# Fitting an antibody to a clam BTB and MATH domain protein

A protein surface that mixes hydrocarbon with charge poses a double problem: a binder must cover the nonpolar groups while supplying partners for the polar groups it takes out of water. A largely helical site on BTB and MATH domain-containing protein 15-like, from the clam Ruditapes philippinarum, is such a surface. The binder here is an antibody Fv. Structures and outcomes alike are computed, so prediction rather than an assay decides each verdict.

Target sequence, possibly one domain of the protein: MEEDVTCFRTSLAEGFKICDGSITDEEKSSDIKTGNDKSTFDFSEKTWTNDFALIVEDEKLYVSKAVLALLSPVFNRMFQTDFREKDQTELNLPGKKVREMRDFLRSIYPGMSECISDENVYKLLPLAEEYQVTTLTAKCERFLISRLNKELPADDTKMMLQTAAIYNMEDLLVKLCKECPNSLPEMLFRQIFSYLRKSFQRSWIN

Starting heavy and light variable domains: VH: QVQLQQSGTELKKPGASVKISCKATGYIFTKHIIEWIKQRPGHGLEWIGEIDPGDGETNYNENFKGKATFTANTSSNTVYMQLSSLTSEDSAVYYCARIVRLLGIDYWGQGTLVTVSA VL: DIVMTQSQKFMSTSVGDRVSVTCKASQNIWFSLAWYQEKPGQSPKTLIYSYDLRQSGVPDRFTGSASGTDFTLTITNVQSEDLAEYFCQQSFDDPSTFGGGTKLEIK

Backbone model:
Amino acid sequence: MEEDVTCFRTSLAEGFKICDGSITDEEKSSDIKTGNDKSTFDFSEKTWTNDFALIVEDEKLYVSKAVLALLSPVFNRMFQTDFREKDQTELNLPGKKVREMRDFLRSIYPGMSECISDENVYKLLPLAEEYQVTTLTAKCERFLISRLNKELPADDTKMMLQTAAIYNMEDLLVKLCKECPNSLPEMLFRQIFSYLRKSFQRSWIN
Amino acid sequence: QVQLQQSGTELKKPGASVKISCKATGYIFTKHIIEWIKQRPGHGLEWIGEIDPGDGETNYNENFKGKATFTANTSSNTVYMQLSSLTSEDSAVYYCARIVRLLGIDYWGQGTLVTVSA
Amino acid sequence: DIVMTQSQKFMSTSVGDRVSVTCKASQNIWFSLAWYQEKPGQSPKTLIYSYDLRQSGVPDRFTGSASGTDFTLTITNVQSEDLAEYFCQQSFDDPSTFGGGTKLEIK
Repeated sequence: MEEDVTCFRTSLAEGFKICDGSITDEEKSSDIKTGNDKSTFDFSEKTWTNDFALIVEDEKLYVSKAVLALLSPVFNRMFQTDFREKDQTELNLPGKKVREMRDFLRSIYPGMSECISDENVYKLLPLAEEYQVTTLTAKCERFLISRLNKELPADDTKMMLQTAAIYNMEDLLVKLCKECPNSLPEMLFRQIFSYLRKSFQRSWIN
Repeated sequence: QVQLQQSGTELKKPGASVKISCKATGYIFTKHIIEWIKQRPGHGLEWIGEIDPGDGETNYNENFKGKATFTANTSSNTVYMQLSSLTSEDSAVYYCARIVRLLGIDYWGQGTLVTVSA
Repeated sequence: DIVMTQSQKFMSTSVGDRVSVTCKASQNIWFSLAWYQEKPGQSPKTLIYSYDLRQSGVPDRFTGSASGTDFTLTITNVQSEDLAEYFCQQSFDDPSTFGGGTKLEIK
């Protein structure tokens, strides 16, 4: 059961995406049919810059160690552990799915800017947490904030609070309190305020 | 993988003190609160209190003020609970647990048995 | 203090059955309810947090639900390894409090 927020997925509205920190019209970003012949990078080829292989389900995903190490403290530590013996050009990632890892890499790799959307945000967040890629968590948070409106149903508000708590999304919690106040009873608001004292002070002292 | 590894069994005499450790691995230590839970045989579970390792802020159940003291060491990713002035009522299994605020405990330590006897 | 009441101290069931463990909060706690399983000789383990979110590694035959202040842990297709004591906990307000537990016996 790797999709622990499955009930939330069925209630999210379709059609919003964030690419490079902006929301785009899905029609503009979903150009069509089978598409990944020419326009979708899949990390399958070794190149001058992508010369290190991540082994996932017996497939090789070629990446730059330097890029991953700058984005992920977890990968940084893994690469330093491998340095001492021989030239290591591969790293096994057991238990990962190649499709999910490829989507994750597209979301963090410079110049690829995979859009955050209702379809992928909850698949990306566990990987961002595991590899401690805080830039991806921040992108996901901005996307979820863009989904807020005053008329958010109570179930959707609950799911947003749960997600923000699970992934430490303080800006999302502050925005929920400001923009969805009728969905937050007094006692729940008090608990959130106590929990986020620093962030609330900065946001509410205007 | 998140893991909370507690120190081992303690055998103490009345009036002594004990310090239990809880080492956290698999996550960013300062992002989550650790709470402490007491379980006596045949009695339920009792919340002792919690510590935020990020700033050292603590919150104690009134029943444990003066009994329990929490500290954290961010360089070793370890929280501690000290129990002072031990009595037979302090004989219990003590758990550390990681919480997701408002949502509950997601990971438990393995427990530390403390036995206080003359 | 918020009182968490598990009115059934003991329950008995058979392999393959469906059983429901209940927990009532003395006031509204929203989604701040968790369910824990304590097997004999083992430490507690989280089954459900936020009243309906299943922890990683927990079989989908364990589900949580709520109606107002009444919370339910449902176990379908009960297995012999489900012999345990089940506790609820509220994490809405301090002090955090636990239900008294429900011991599930498998015949």

Numbering is sequential along each chain. Binder residues are marked heavy or light, and unmarked residues belong to the target. Each mutant is built on, and compared with, the best design so far, called the template.

## The heavy CDR3 loop and its light-chain neighbours

At the start, heavy Val100 and heavy Leu103 lie against the target's Ala165 and Ile166, while the light CDR2 loop engages Lys158 and Gln162. To either side, heavy Lys31 pairs with Glu129, and light Trp30 and light Phe92 cover a nonpolar patch around Leu188.

For binding to the target, combining heavy L103G with light Y49P and L53I is predicted to be very harmful. In the template, heavy Leu103 covers Gln162, Ala165 and Ile166, light Leu53 rests on Gln162, and light Tyr49, a framework residue, grazes Ile166. Glycine offers no side chain for packing, and proline may distort the framework strand. The mutant has no reliably modelled position on the target, so these explanations remain inferences.

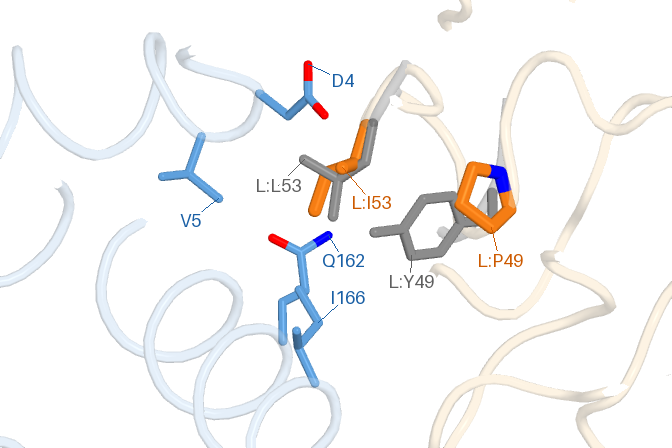
Light L53I and Y49P, laid onto the template's pose near Gln162 and Ile166, with old side chains in gray, new ones in orange and target residues in blue. Throughout, dashed lines are the polar contacts of just the one model drawn; some don't hold up in repeat predictions, and the text doesn't count them.

With heavy R101W and light Y49V and F92E introduced, the predicted affinity falls. Heavy Arg101 originally lies against Tyr195, and light Phe92 against Met187, Leu188 and Gln191. The mutant cannot be placed with confidence. Bringing a carboxylate to a nonpolar patch could be costly, but so could exchanging flexible arginine for a rigid indole or shrinking light Tyr49.

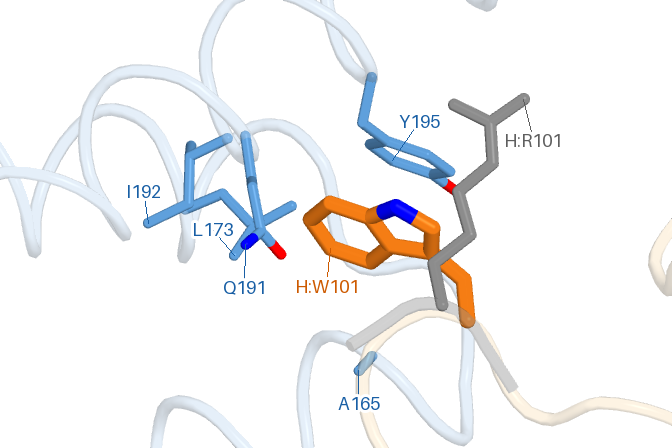
Heavy R101W, with Tyr195, Gln191 and Ile192 among the target residues shown.

The model says that heavy P53L with light D52N and F92Y leaves the interface about as strong as before. The binder shifts, however. Light Asn52, lacking a charge, trades the salt bridge to Lys158 for a hydrogen bond to Gln162, and light Tyr92 now lies on Pro185 and Met187. Heavy position 53 makes no lasting contact in either form. Elsewhere, heavy Lys31 loses Glu129 while heavy Asp52 gains a salt bridge to Lys198. Gains and losses appear to cancel, and the template is retained.

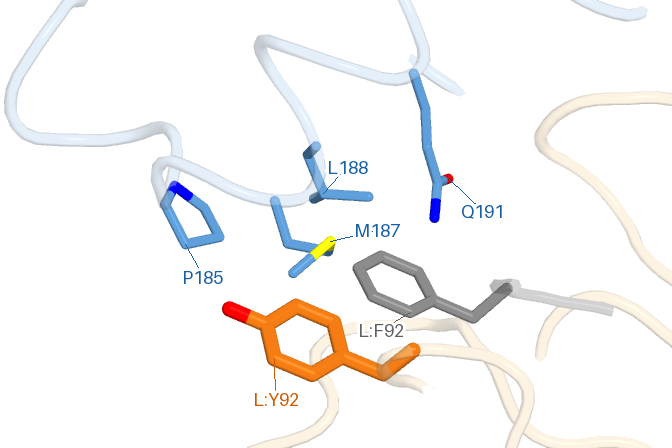
Light F92Y beside Pro185, Met187, Leu188 and Gln191.

With heavy V100A and light F31Y and Y49S, the predicted association deteriorates, and the binding geometry becomes uncertain. Alanine and serine both remove bulk near Ile166, while tyrosine adds a hydroxyl to the ring that covers Lys158 and Leu161. Thinner packing is a plausible cause, though the edits cannot be separated.

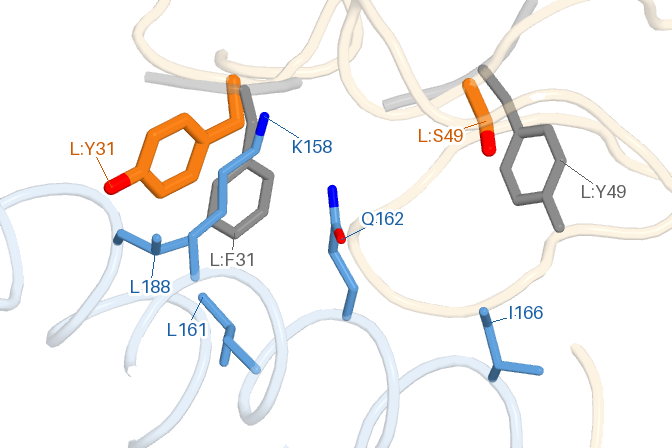
Light F31Y and Y49S near Lys158, Leu161, Ile166 and Leu188.

Heavy V100M and L103N together with light S50Y are predicted to do severe harm, leaving no dependable pose. Asparagine puts a polar amide where leucine covers Ala165 and Ile166, and methionine lengthens the other side chain on that patch. Light Ser50 hydrogen-bonds to Gln162 at close range, a role that the much larger tyrosine probably cannot fill.

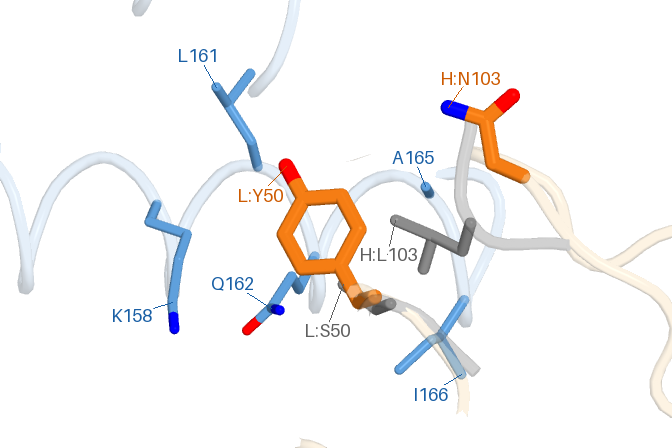
Heavy L103N and light S50Y, laid onto the template's pose near Gln162, Ala165 and Ile166.

Once heavy V100M and L102Y and light F31E are introduced, the computed affinity drops sharply. Heavy Leu102 only brushes Gln191 and Ile192 in the template, whereas heavy Val100 and light Phe31 make firm packing contacts. Glutamate might pair with Lys158, but it would cover Leu161 poorly. With no trustworthy structure for the mutant, the loss cannot be assigned to any one edit.

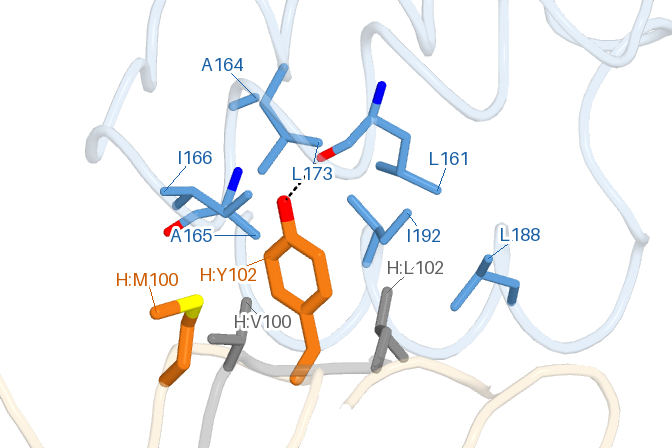
Heavy L102Y and V100M among Leu161, Ala165, Ile166 and Ile192.

## The light chain around Lys158 and Gln162

According to the model, light S50A, L53I and D93S greatly weaken the interface, and no convincing pose remains. The changes look modest, but alanine lacks the hydroxyl with which serine can bond to Gln162, and isoleucine branches differently from the leucine resting on that same residue. Light Asp93 has only a glancing contact with Gln191, so disturbance around Gln162 seems the likelier cause.

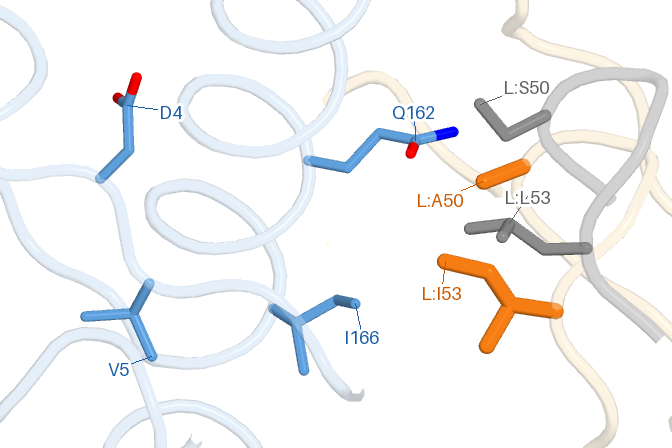
Light L53I and S50A near Gln162 and Ile166.

With heavy R101L and light L53F and D93N, the modelled association worsens. The edits remove a positive charge beside Tyr195, put a ring against Gln162 and neutralize the acid near Gln191. The mutant's placement is too uncertain for its contacts to explain the result.

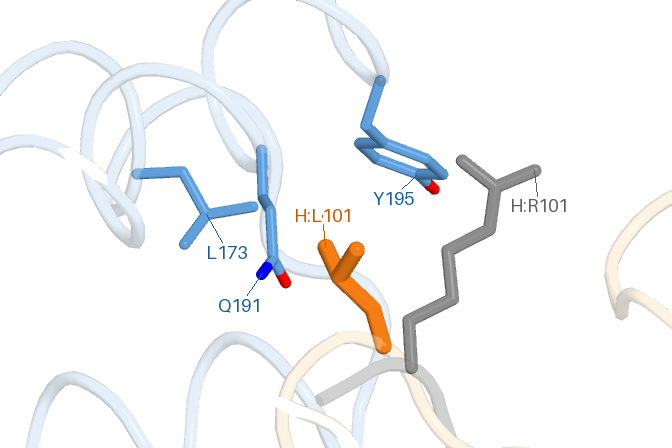
Heavy R101L near Leu173, Gln191 and Tyr195.

For predicted binding, light Y49F, S50F and L53M are strongly detrimental, again without a well-defined complex. All three new side chains are nonpolar, and phenylalanine cannot replace the hydrogen bond from light Ser50. The amide of Gln162 probably needs a polar partner more than it needs additional cover.

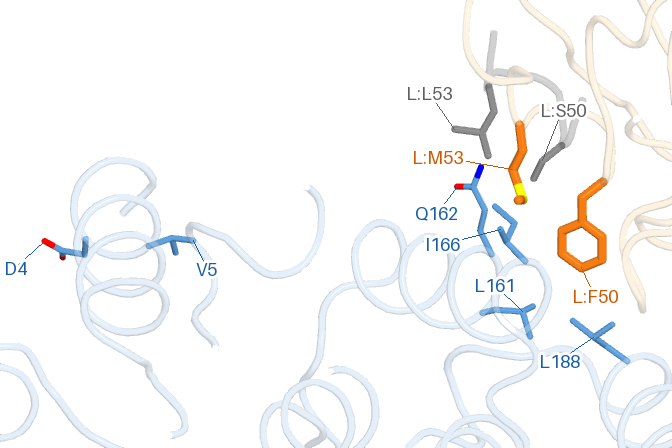
Light S50F and L53M near Leu161, Gln162 and Ile166.

With heavy G54A and E57D and light D52E introduced, the predicted affinity rises. Light Glu52 keeps the salt bridge to Lys158 and adds a hydrogen bond to Gln162. Its extra methylene seems to let one side chain do what aspartate and asparagine each do only in part. Neither heavy edit makes a lasting target contact, although indirect effects remain possible. Light Ser91 and light Phe92 also gain backbone hydrogen bonds to Tyr195, and heavy Leu102 settles on Ile192, while light Tyr51 loses its packing on Lys158. This mutant becomes the template, carrying all three edits forward.

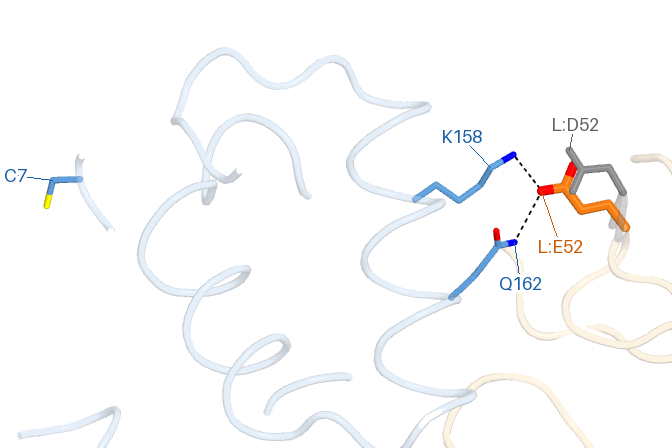
Light D52E beside Lys158 and Gln162.

## Around Leu188 and Tyr195

The model indicates that heavy K31L with light Q27M and F92H weakens the interface. Heavy Leu31 cannot form the salt bridge to Glu129 and scarcely reaches Asn168. Light His92 hydrogen-bonds to Gln191 but gives up the phenylalanine's packing on Met187 and Leu188, along with its backbone bond to Tyr195. Light Met27 makes a new contact with Met187, apparently too little to compensate. The template stays unchanged.

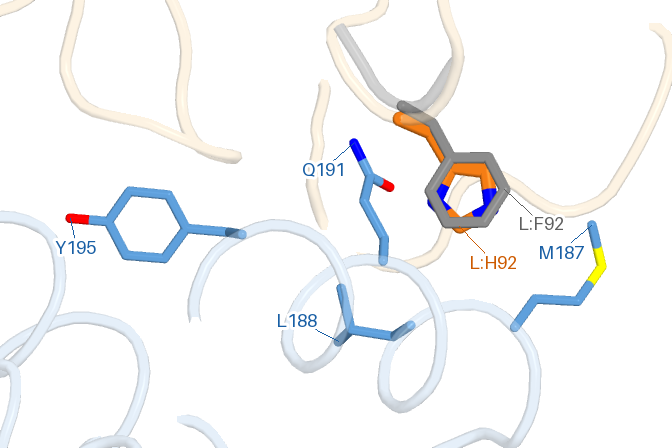
Light F92H near Met187, Leu188, Gln191 and Tyr195.

With light S50Y and D93N, the predicted association deteriorates badly. Light Tyr50 abandons Gln162 and lies on Leu188, while light Asn93 loses the aspartate's faint contacts with Gln191 and Tyr195. The whole binder shifts, making new heavy-chain contacts around Glu129 but pulling light Trp30 off Pro185 and light Phe31 off Lys158 and Leu161. Every mutant that replaces light Ser50 fares much worse, which suggests that both its small size and its hydroxyl matter, although it is never edited alone.

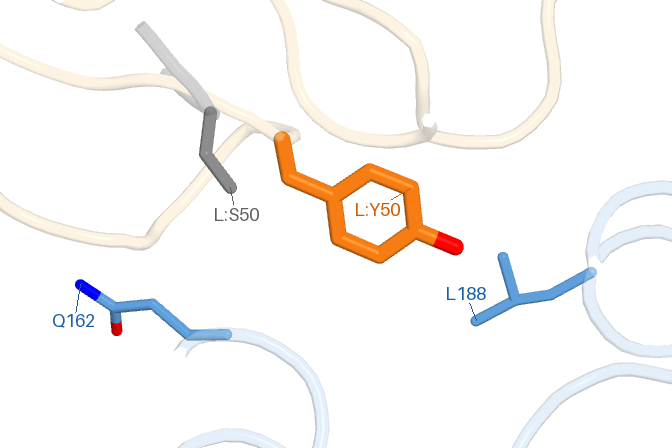
Light S50Y with Gln162 and Leu188.

For binding to the target, heavy V100I with light W30Y is predicted to be beneficial. Heavy Ile100 covers Ala165 and Ile166 as valine does, adding a carbon while keeping the β-branch that alanine and methionine lack. Light Tyr30 retains the tryptophan's contacts with Pro185 and Leu188 and also touches Met187. Better fit at either position may outweigh the loss of the backbone bond from light Ser91 to Tyr195. Both edits pass into the template.

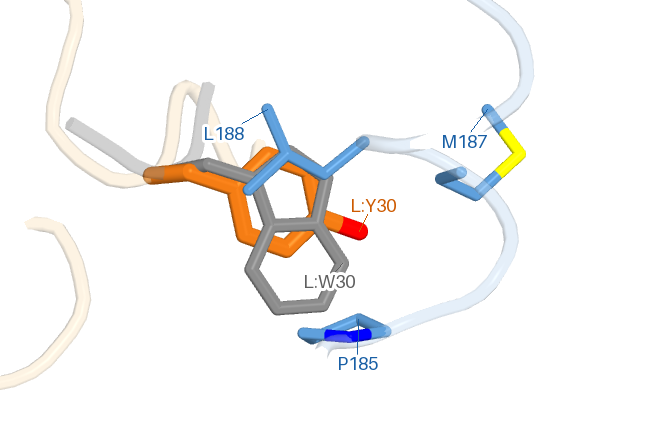
Light W30Y against Pro185, Met187 and Leu188.

With heavy A54H, I99L and L102Y introduced, the computed affinity increases. Where heavy Leu102 rests on Tyr195, the tyrosine reaches among Leu161, Ala165, Leu173, Ile192 and Tyr195, and its hydroxyl bonds to the backbone of Leu161. A ring with a polar tip suits a nonpolar pocket with an available backbone group. The earlier poor result with heavy L102Y may therefore reflect its companion edits or the different template.

Heavy His54 adds packing on Arg197, while heavy position 99 remains out of steady contact. Heavy Arg101 now bonds to Asn168 and Glu170, and heavy Asp57 pairs with Lys198, although light Tyr30 releases Met187 and light Phe92 releases Leu188. The gain belongs to the three edits jointly, and all are kept.

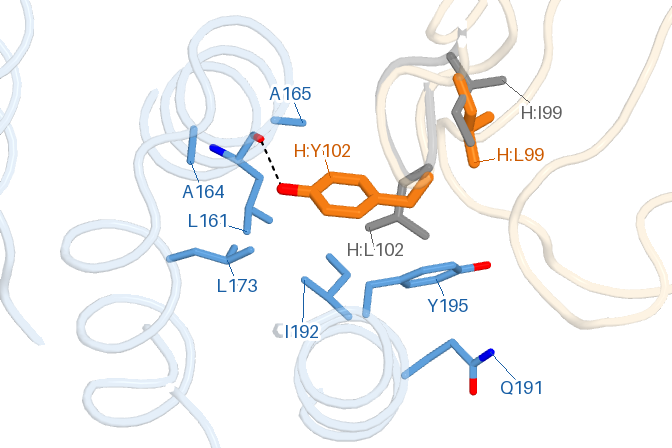
Heavy L102Y and I99L, with Leu161, Ala165, Leu173, Ile192 and Tyr195.

## What the site asks of a binder

This last mutant is the best overall, with much better predicted binding than the start and a confidently modelled interface. It carries heavy G54H, E57D, I99L, V100I and L102Y, and light W30Y and D52E.

Final sequences: VH: QVQLQQSGTELKKPGASVKISCKATGYIFTKHIIEWIKQRPGHGLEWIGEIDPHDGDTNYNENFKGKATFTANTSSNTVYMQLSSLTSEDSAVYYCARLIRYLGIDYWGQGTLVTVSA VL: DIVMTQSQKFMSTSVGDRVSVTCKASQNIYFSLAWYQEKPGQSPKTLIYSYELRQSGVPDRFTGSASGTDFTLTITNVQSEDLAEYFCQQSFDDPSTFGGGTKLEIK

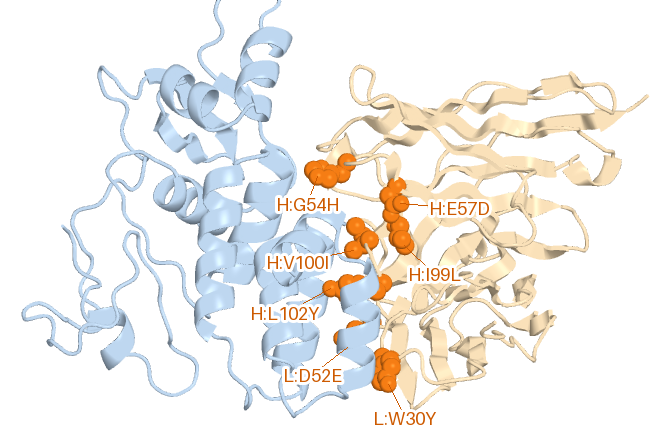
The final complex, with the target in pale blue, the binder in pale orange and side chains that differ from the start as orange spheres.

The predictions favor a nonpolar centre built from heavy CDR3: isoleucine at 100 and leucine at 103 over Ala165 and Ile166, and tyrosine at 102 reaching the Leu161 backbone. Aromatic rings at light 30, 31 and 92 extend the cover over Pro185, Leu161, Leu188 and Gln191, and light Tyr49 rests on Ile166.

Around this centre they favor matched polar groups. Gln162 is served by light Ser50 and light Glu52, with light Leu53 alongside, and the glutamate also pairs with Lys158. Heavy Lys31 and heavy Arg101 meet Glu129 and Glu170, while heavy Asp52 and heavy Asp57 meet Arg197 and Lys198.

Because edits come in groups, the cautions are inferences. The predictions argue against replacing light Ser50 or light Leu53, shrinking the side chains over Ala165 and Ile166, putting acids at light 31 or 92, and removing the positive charge at heavy 31 or 101.